Tuning a nanobody against an OsmC/Ohr family protein

The nanobody covers a mostly helical surface of an OsmC/Ohr family protein from Bacteria candidate phyla. Lysines and arginines crowd this patch, alongside an aspartate, a tyrosine and some hydrophobic side chains.

Target sequence: MTKKVEVEWKEDLRFFSKKGEYEIVMNSSKDEEVMKNNFSPMELLLVSLAGCTGMDVISILKKMRQDVKNFKVTVTGERADEHPKIYTRINIHYHFEGSGIEKDKVERAIELSYNKYCSVSAMLKKSSDMSYTYEIKSI

Starting nanobody: QVQLVESGGGLVQPRGSLRLSCAASGFTISNLIASWYRQAPGKEREMVSTILDDGTPFNYSDSVKGRFTISRDNAKNTVYLHMNSLKPEDTAVYYCNAYVGGMEPWGQGTQVTVSS

Structure prediction before any mutation:
């Protein structure tokens, strides 16, 4: 099935993509205050990665009877110095909060996402060195 | 179309046995994570057992441990729940479910009734 998105230019380097009632805004600026409240296109790749693997991991952990109360995925990326400045290193860090969360089940869920389920990981690892880390906070 | 269909339920005497089947169509269930759940009248749906991507049985609920076995036949694209030593409290609608990368299809359920 073919998927289609449209991104519309607004002004300067500000662009929008709409789906139903929702909107994704992106921008690019040397002004740090502008970028504090805007995603760049390259940052949206990291958001997509975090979302994709996050969906895998939380779904798998539910099937492993892990009672996760709070969950966050932080993705960091380093870019090449030369154009087109692709990501060369990406780290995916998973934060779990809950009671009785088991390390081996978390590691298994992350491994399954990376090696089997996550399409975004599969695409990005062809051009970037990828790593993953996690932390578990008992609550 | 992605679909799971349960079968094999029915009326059985206490201490009897049944094998439930969960047939997948529109996708390959081999090397995916799948689970059996059940819902008794007036109760919430509960997970019974999970089979991991490599075929390893996982996380049997305490109430069925030692009596039920989850397995998978990749050639038939089917997951099974082998139920032995059945008790009246096992009476429920049994559902299967799988994780298919961003989707969790469910079957429509099959009724298991254990009479006295």
């Amino acid at each position: 099935m073919t998927k289609k998105v449209e991104v519309e230019w607004k002004e300067d380097l500000r662009f929008f993509s709409k789906k139903g009632e929702y909107e994704i805004v992106m921008n690019s600026s040397k002004d740090e205050e502008v970028m504090k409240n805007n995603f760049s296109p390259m940052e949206l790749l990291l958001v997509s990665l975090a979302g994709c693997t996050g969906m895998d991991v939380i779904s798998i952990l539910k099937k492993m009877r892990q009672d996760v109360k709070n969950f966050k995925v932080t993705v960091t990326g380093e870019r090449a110095d030369e154009h087109p400045k692709i990501y060369t290193r990406i780290n995916i860090h998973y934060h779990f909060e809950g009671s009785g969360i088991e390390k081996d089940k978390v590691e298994r869920a992350i491994e399954l996402s990376y090696n089997k389920y996550c399409s975004v990981s599969a695409m990005l690892k062809k051009s970037s060195d990828m790593s993953y880390t996690y932390e578990i906070k008992s609550i | 179309q992605v679909q799971l269909v349960e079968s094999g339920g029915g009326l059985v005497q206490p201490r009897g046995s049944l094998r439930l089947s969960c047939a997948a169509s529109g996708f390959t269930i081999s090397n995916l994570i799948a689970s059996w759940y059940r819902q008794a009248p007036g109760k919430e749906r509960e997970m019974v057992s999970t089979i991991l991507d490599d075929g390893t049985p996982f996380n049997y609920s305490d109430s069925v441990k030692g009596r039920f076995t989850i397995s998978r036949d990749n050639a038939k694209n089917t997951v099974y729940l082998h139920m032995n030593s059945l008790k009246p409290e096992d009476t429920a609608v049994y559902y299967c479910n799988a994780y298919v990368g961003g989707m969790e299809p469910w079957g429509q359920g099959t009724q298991v009734t254990v009479s006295s």

All structures and outcomes here are computed, and none has been tested in the laboratory. Each variant is made from the best design so far, called the template, and compared with it.

1. Binder Glu104, in CDR3, only brushes target Ser59 and Lys63. Would the E104W variant bind more weakly than the template, or more strongly? More weakly, the prediction says. Tryptophan has no reliable placement, but adding bulk and removing a negative charge beside a lysine could both be costly.

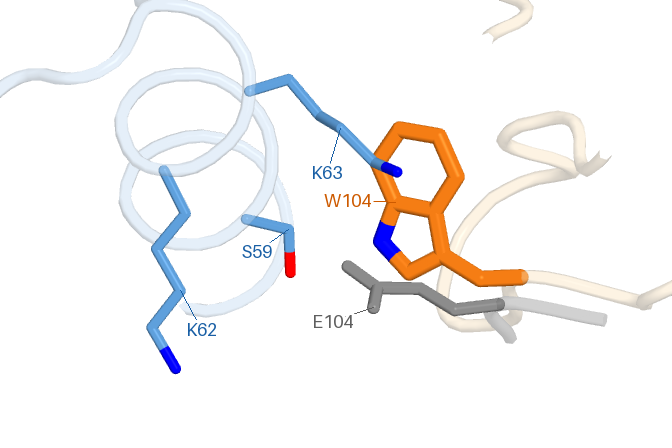
E104W near target Ser59, Lys62 and Lys63, with the old side chain gray, the new one orange and target residues blue. The close-ups each come from a single predicted structure, whose polar contacts are dashed; only those that persist from model to model count as bonds in the text.

2. Binder Ser35 in CDR1 grazes target Lys63, while Asp54 in CDR2 forms a salt bridge with target Arg108. Which binds more strongly, S35R+D54T or the template? The template is predicted to. The variant's pose is uncertain; repulsion between the new arginine and the lysine, loss of the salt bridge, or both could be responsible.

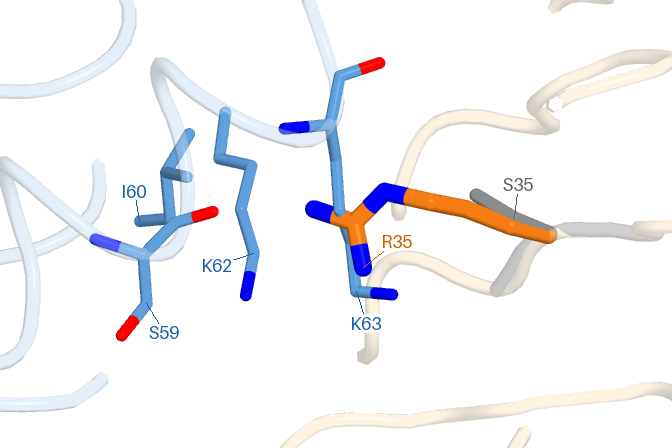
S35R laid onto the template's pose, with target Ser59, Ile60, Lys62 and Lys63.

3. Binder Tyr99 in CDR3 hydrogen-bonds to target Asp56 and rests against it and target Ser59, Lys63 and Tyr117. What is the expected outcome of Y99L? Probably unchanged binding, so the template stays. Leucine's contacts are unresolved, but a hydrophobic side chain may make up for much of what the ring provides.

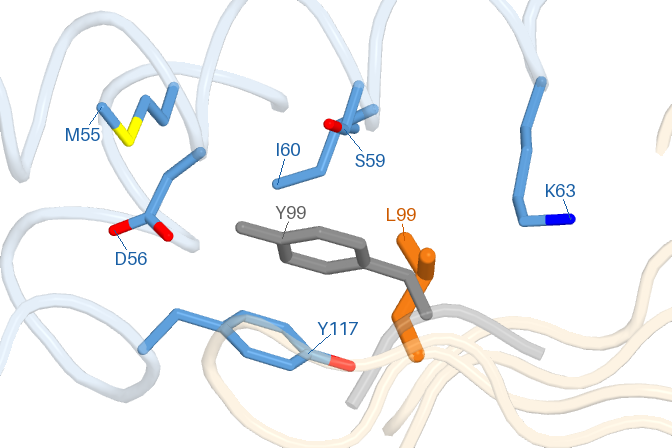
Y99L among target Asp56, Ser59, Ile60, Lys63 and Tyr117.

4. Binder Asp53 in CDR2 makes salt bridges with target Arg108 and Lys116 and leans on target Leu112. How does D53R affect binding strength? Predicted strength decreases. No dependable pose emerges, though reversing the charge presumably turns attraction to these basic residues into repulsion.

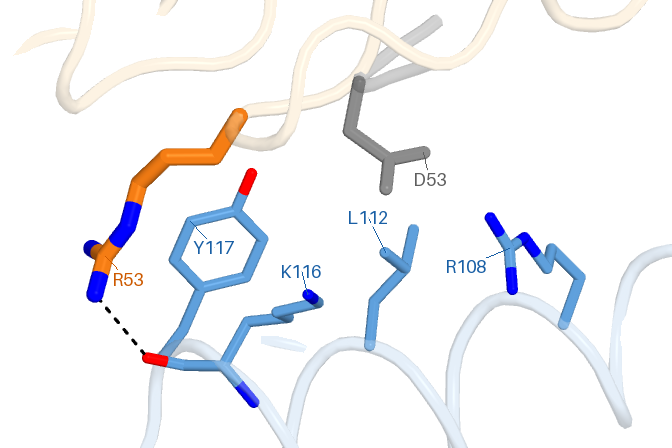
D53R with target Arg108, Leu112, Lys116 and Tyr117.

5. Binder Gly101 in CDR3 lies just within reach of target Asp56 and Tyr117. If the binder carried G101R, would binding get stronger? No, it is expected to weaken. Arginine could in principle pair with the aspartate, but no trustworthy pose supports this, and the loop may need glycine's small size or flexibility.

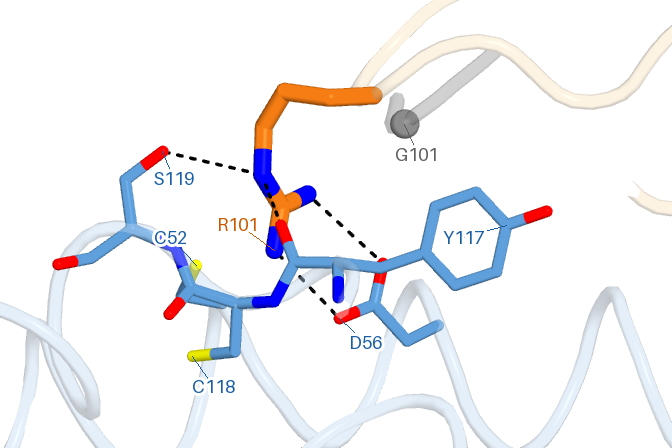
G101R near target Cys52, Asp56, Tyr117, Cys118 and Ser119.

6. Back at binder Glu104, on the fringe of target Ser59 and Lys63, does E104Q undermine what the template does well? Yes, computed binding falls. Glutamine's contacts are uncertain, but it keeps roughly the shape of glutamate, which suggests that the negative charge is what matters.

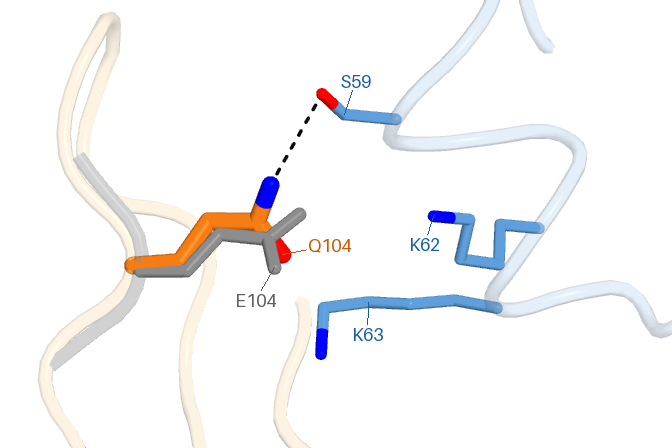
E104Q beside target Ser59, Lys62 and Lys63.

7. Binder Ile33 in CDR1 nestles against target Ile60, Lys63 and Leu112, with a backbone hydrogen bond to target Tyr117; binder Asp54 pairs with target Arg108. Would I33P+D54G bind more weakly or more strongly? More weakly, by prediction, and without a settled pose. Proline lacks a backbone hydrogen-bond donor and glycine cannot form the salt bridge, so either mutation might contribute.

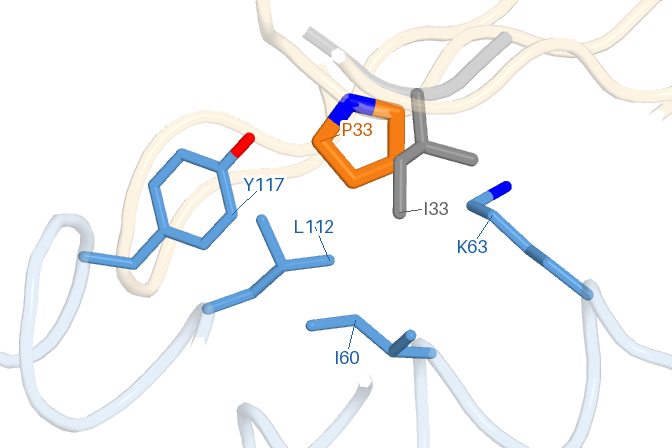
I33P with target Ile60, Lys63, Leu112 and Tyr117.

8. Binder Asn59 in CDR2 hydrogen-bonds to the backbone of target Met64 and, through its own backbone, to target Arg65, which it also lies against. Binder Ile33 retains the contacts just described. Which binds more strongly, I33F+N59L or the template? Neither; they look equivalent in the prediction, and the template is kept. With the pose in doubt, both hydrophobic replacements may be tolerated, or their effects may cancel.

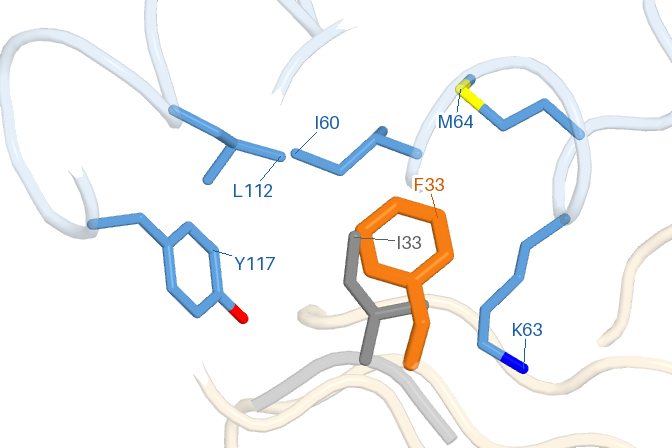
I33F amid target Ile60, Lys63, Met64, Leu112 and Tyr117.

9. Binder Gly102 in CDR3 makes only glancing contact with target Asp56. What should we expect from G102E? Binding is predicted to be about unchanged, and the mutation is not adopted. The glutamate merely skims target Cys52 and Asp56, probably too lightly to matter.

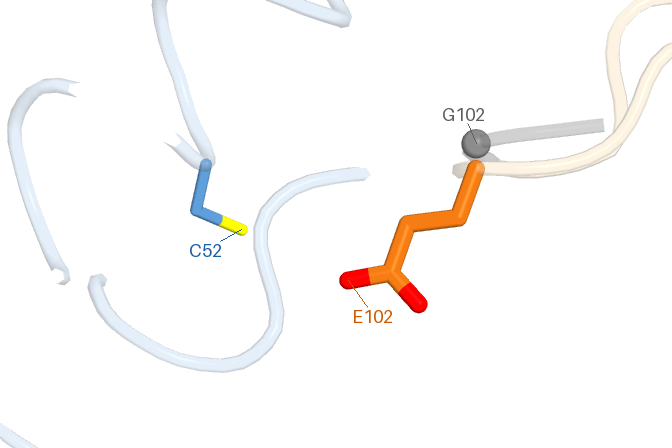
G102E near target Cys52.

10. Binder Asn59 still hydrogen-bonds to target Met64 and Arg65. Would N59I strengthen binding? No, modelled binding stays about the same, and so does the template. Isoleucine cannot be placed with confidence, but the result suggests that asparagine's polar side chain is dispensable.

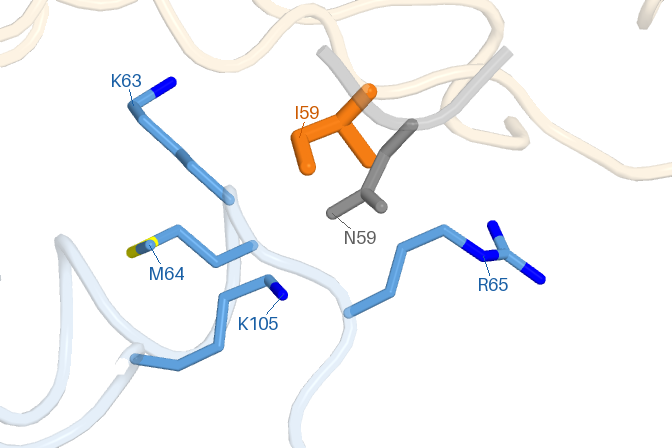
N59I with target Lys63, Met64, Arg65 and Lys105.

11. In CDR3, binder Asn97 hydrogen-bonds to target Lys63, and binder Gly101 lightly touches target Asp56 and Tyr117. Does N97Y+G101I undermine the template? Yes, predicted binding weakens. The complex is poorly defined, and either larger side chain could crowd the interface.

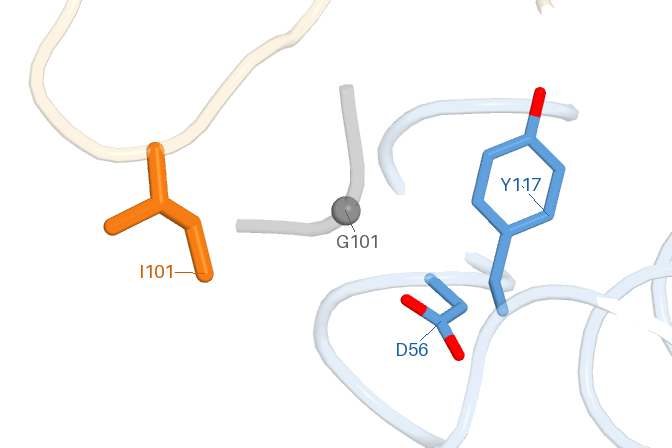
G101I laid onto the template's pose, with target Asp56 and Tyr117.

12. N97H alone replaces the binder asparagine that bonds to target Lys63. Would this variant bind more weakly or more strongly? Weaker binding is predicted. Its contacts are unclear, but a ring may be too bulky, or wrongly angled, to accept the lysine's hydrogen bond as the small amide does.

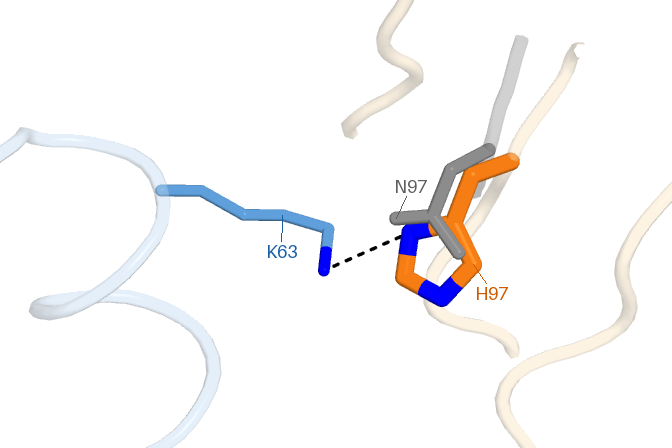
N97H beside target Lys63.

13. Binder Leu32 in CDR1 presses against target Tyr117. Which binds more strongly, L32A or the template? The variant appears stronger in the prediction and becomes the template. Alanine scarcely reaches the tyrosine, and the backbone hydrogen bond of binder Asn31 moves from target Lys116 to Tyr117. Binder Ile33 loses its own backbone bond to that tyrosine and its contact with target Leu112. A smaller side chain may let CDR1 settle more comfortably.

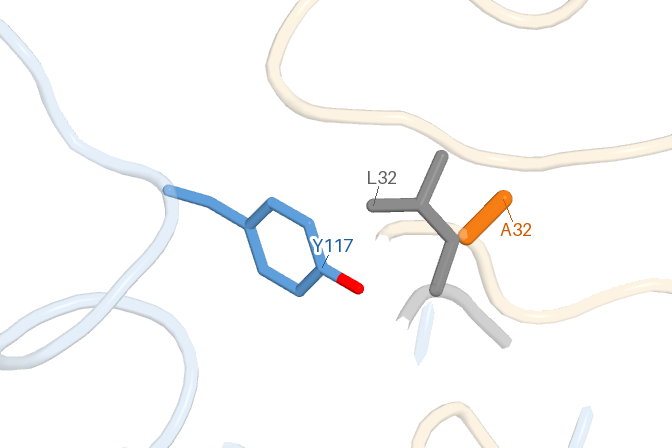
L32A next to target Tyr117.

14. Binder Tyr99 now hydrogen-bonds to the side chain and backbone of target Asp56 and lies along target Asp56, Ser59, Ile60 and Lys63. What is the expected outcome of Y99D? Probably greatly diminished binding. No reliable pose is found, but aspartate, unlike the tolerated leucine, gives up hydrophobic surface and may repel the target aspartate.

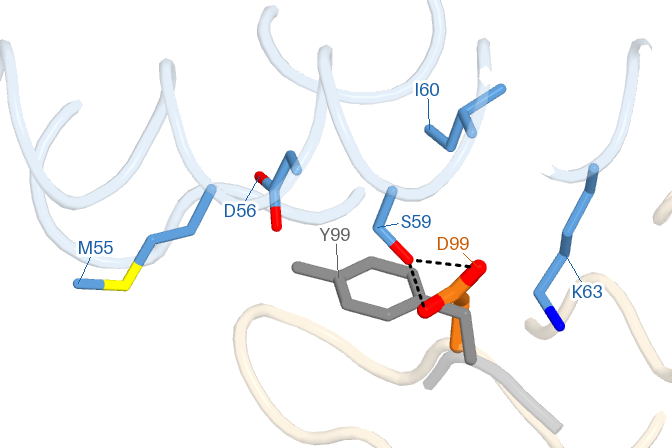
Y99D among target Met55, Asp56, Ser59, Ile60 and Lys63.

15. Binder Asn31 in CDR1 sits against target Lys116 and bonds through its backbone to target Tyr117, while Met103 in CDR3 has no lasting target contact. How does N31Y+M103G affect binding strength? Predicted strength increases, and both mutations join the template. Binder Tyr31 lies against both target residues, makes backbone hydrogen bonds to them, and also bonds to the lysine's backbone. Target Lys63 gains a hydrogen bond with binder Ser35, while its backbone loses one with binder Thr50. The tyrosine is a plausible cause, but binder Gly103, though without steady contact, could help by loosening CDR3.

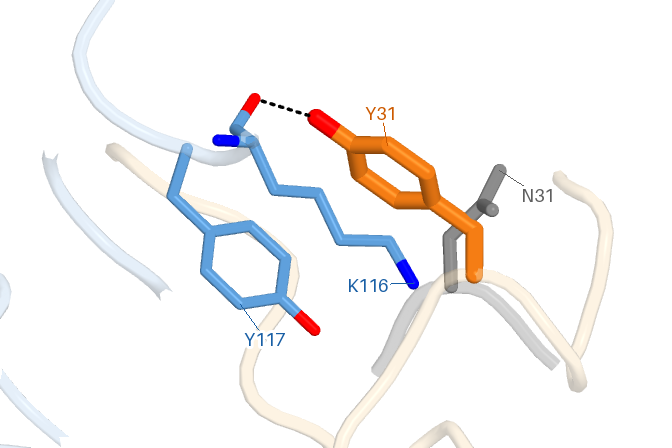
N31Y with target Lys116 and Tyr117.

16. Binder Asp53 bridges target Arg108 and Lys116, and binder Tyr99 bonds to target Asp56 while covering the helix as far as target Lys63. Would carrying D53L+Y99H strengthen binding? No, it is predicted to weaken sharply. The pose is unresolved; lost salt bridges and a smaller, more polar ring could each play a part.

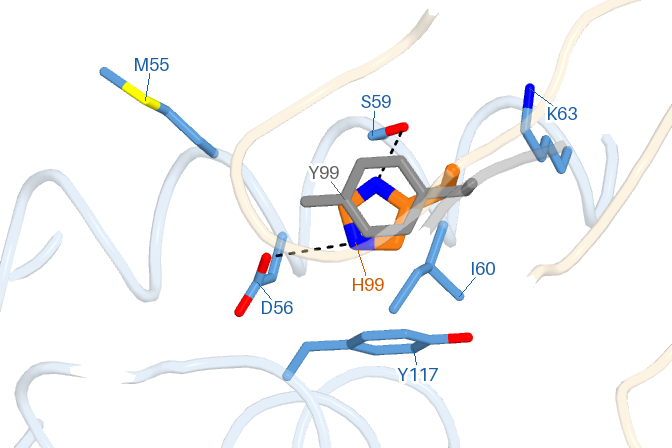
Y99H among target Asp56, Ser59, Ile60, Lys63 and Tyr117.

17. Binder Gly101 remains at the edge of target Asp56 and Tyr117. Does G101F undermine what the template does well? Yes, severely, according to the prediction. Phenylalanine has no dependable placement, but the result fits the arginine and isoleucine variants: this position seems to need little bulk or a flexible backbone.

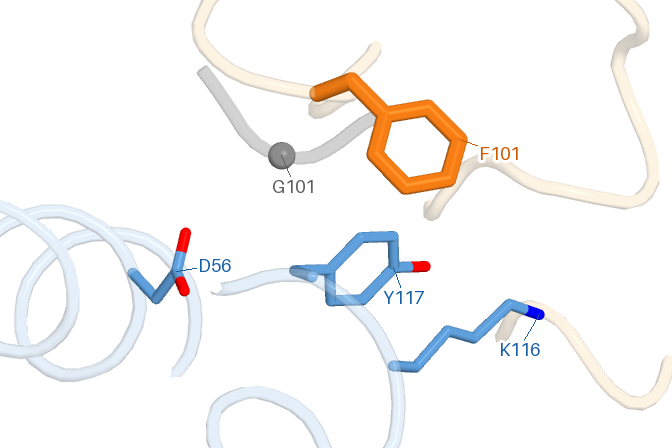
G101F near target Asp56, Lys116 and Tyr117.

18. Binder Pro57 in CDR2 makes no persistent contact with the target. Would P57S bind more weakly or more strongly? Far more strongly, the prediction says, and it becomes the template. Serine has no regular contact either. Binder framework Tyr37 gains a hydrogen bond to target Lys63, while binder Ile33 stops resting on target Tyr117, and binder Phe58 on target Met64 and Lys105. These changes do not explain so large a gain, though freeing the backbone from proline may let CDR2 relax.

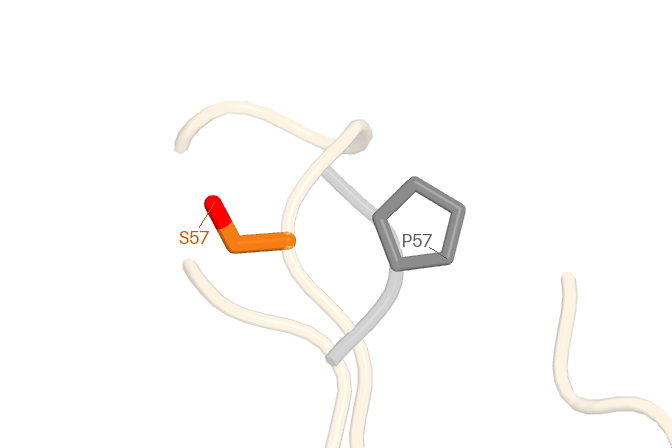
P57S, with no target residue close enough to be drawn.

The best design carries N31Y+L32A+P57S+M103G. It is predicted to bind far better than the starting nanobody, and its interface is modelled with confidence.

Final nanobody: QVQLVESGGGLVQPRGSLRLSCAASGFTISYAIASWYRQAPGKEREMVSTILDDGTSFNYSDSVKGRFTISRDNAKNTVYLHMNSLKPEDTAVYYCNAYVGGGEPWGQGTQVTVSS

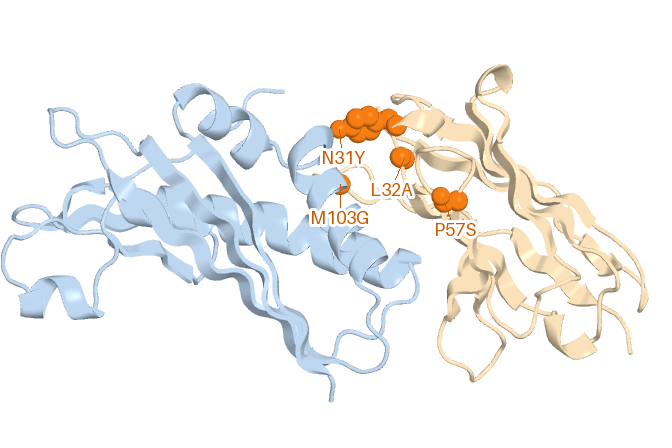
The whole final complex, with the target pale blue, the binder pale orange and side chains that differ from the start as orange spheres.

The predictions favor a binder that meets this target's positive charges with acidic and polar groups. Target Lys63 is central, with hydrogen bonds to binder Ser35, Tyr37 and Asn97 and a salt bridge to binder Glu104. Binder Asp53 pairs with target Arg108 and Lys116, and binder Asp54 joins it at the arginine, although that residue is never mutated alone.

They also favor hydrophobic bulk, tyrosine or leucine, at binder position 99, a small alanine at 32 and serine over proline at 57. Binder Tyr31, against target Lys116 and Tyr117, is favored in combination with binder Gly103, while binder positions 59 and 102 appear tolerant. In the binder, the changes to avoid are a positive charge at 53, a negative charge at 99, loss of the charge at 104, a ring at 97 and a bulky replacement for Gly101.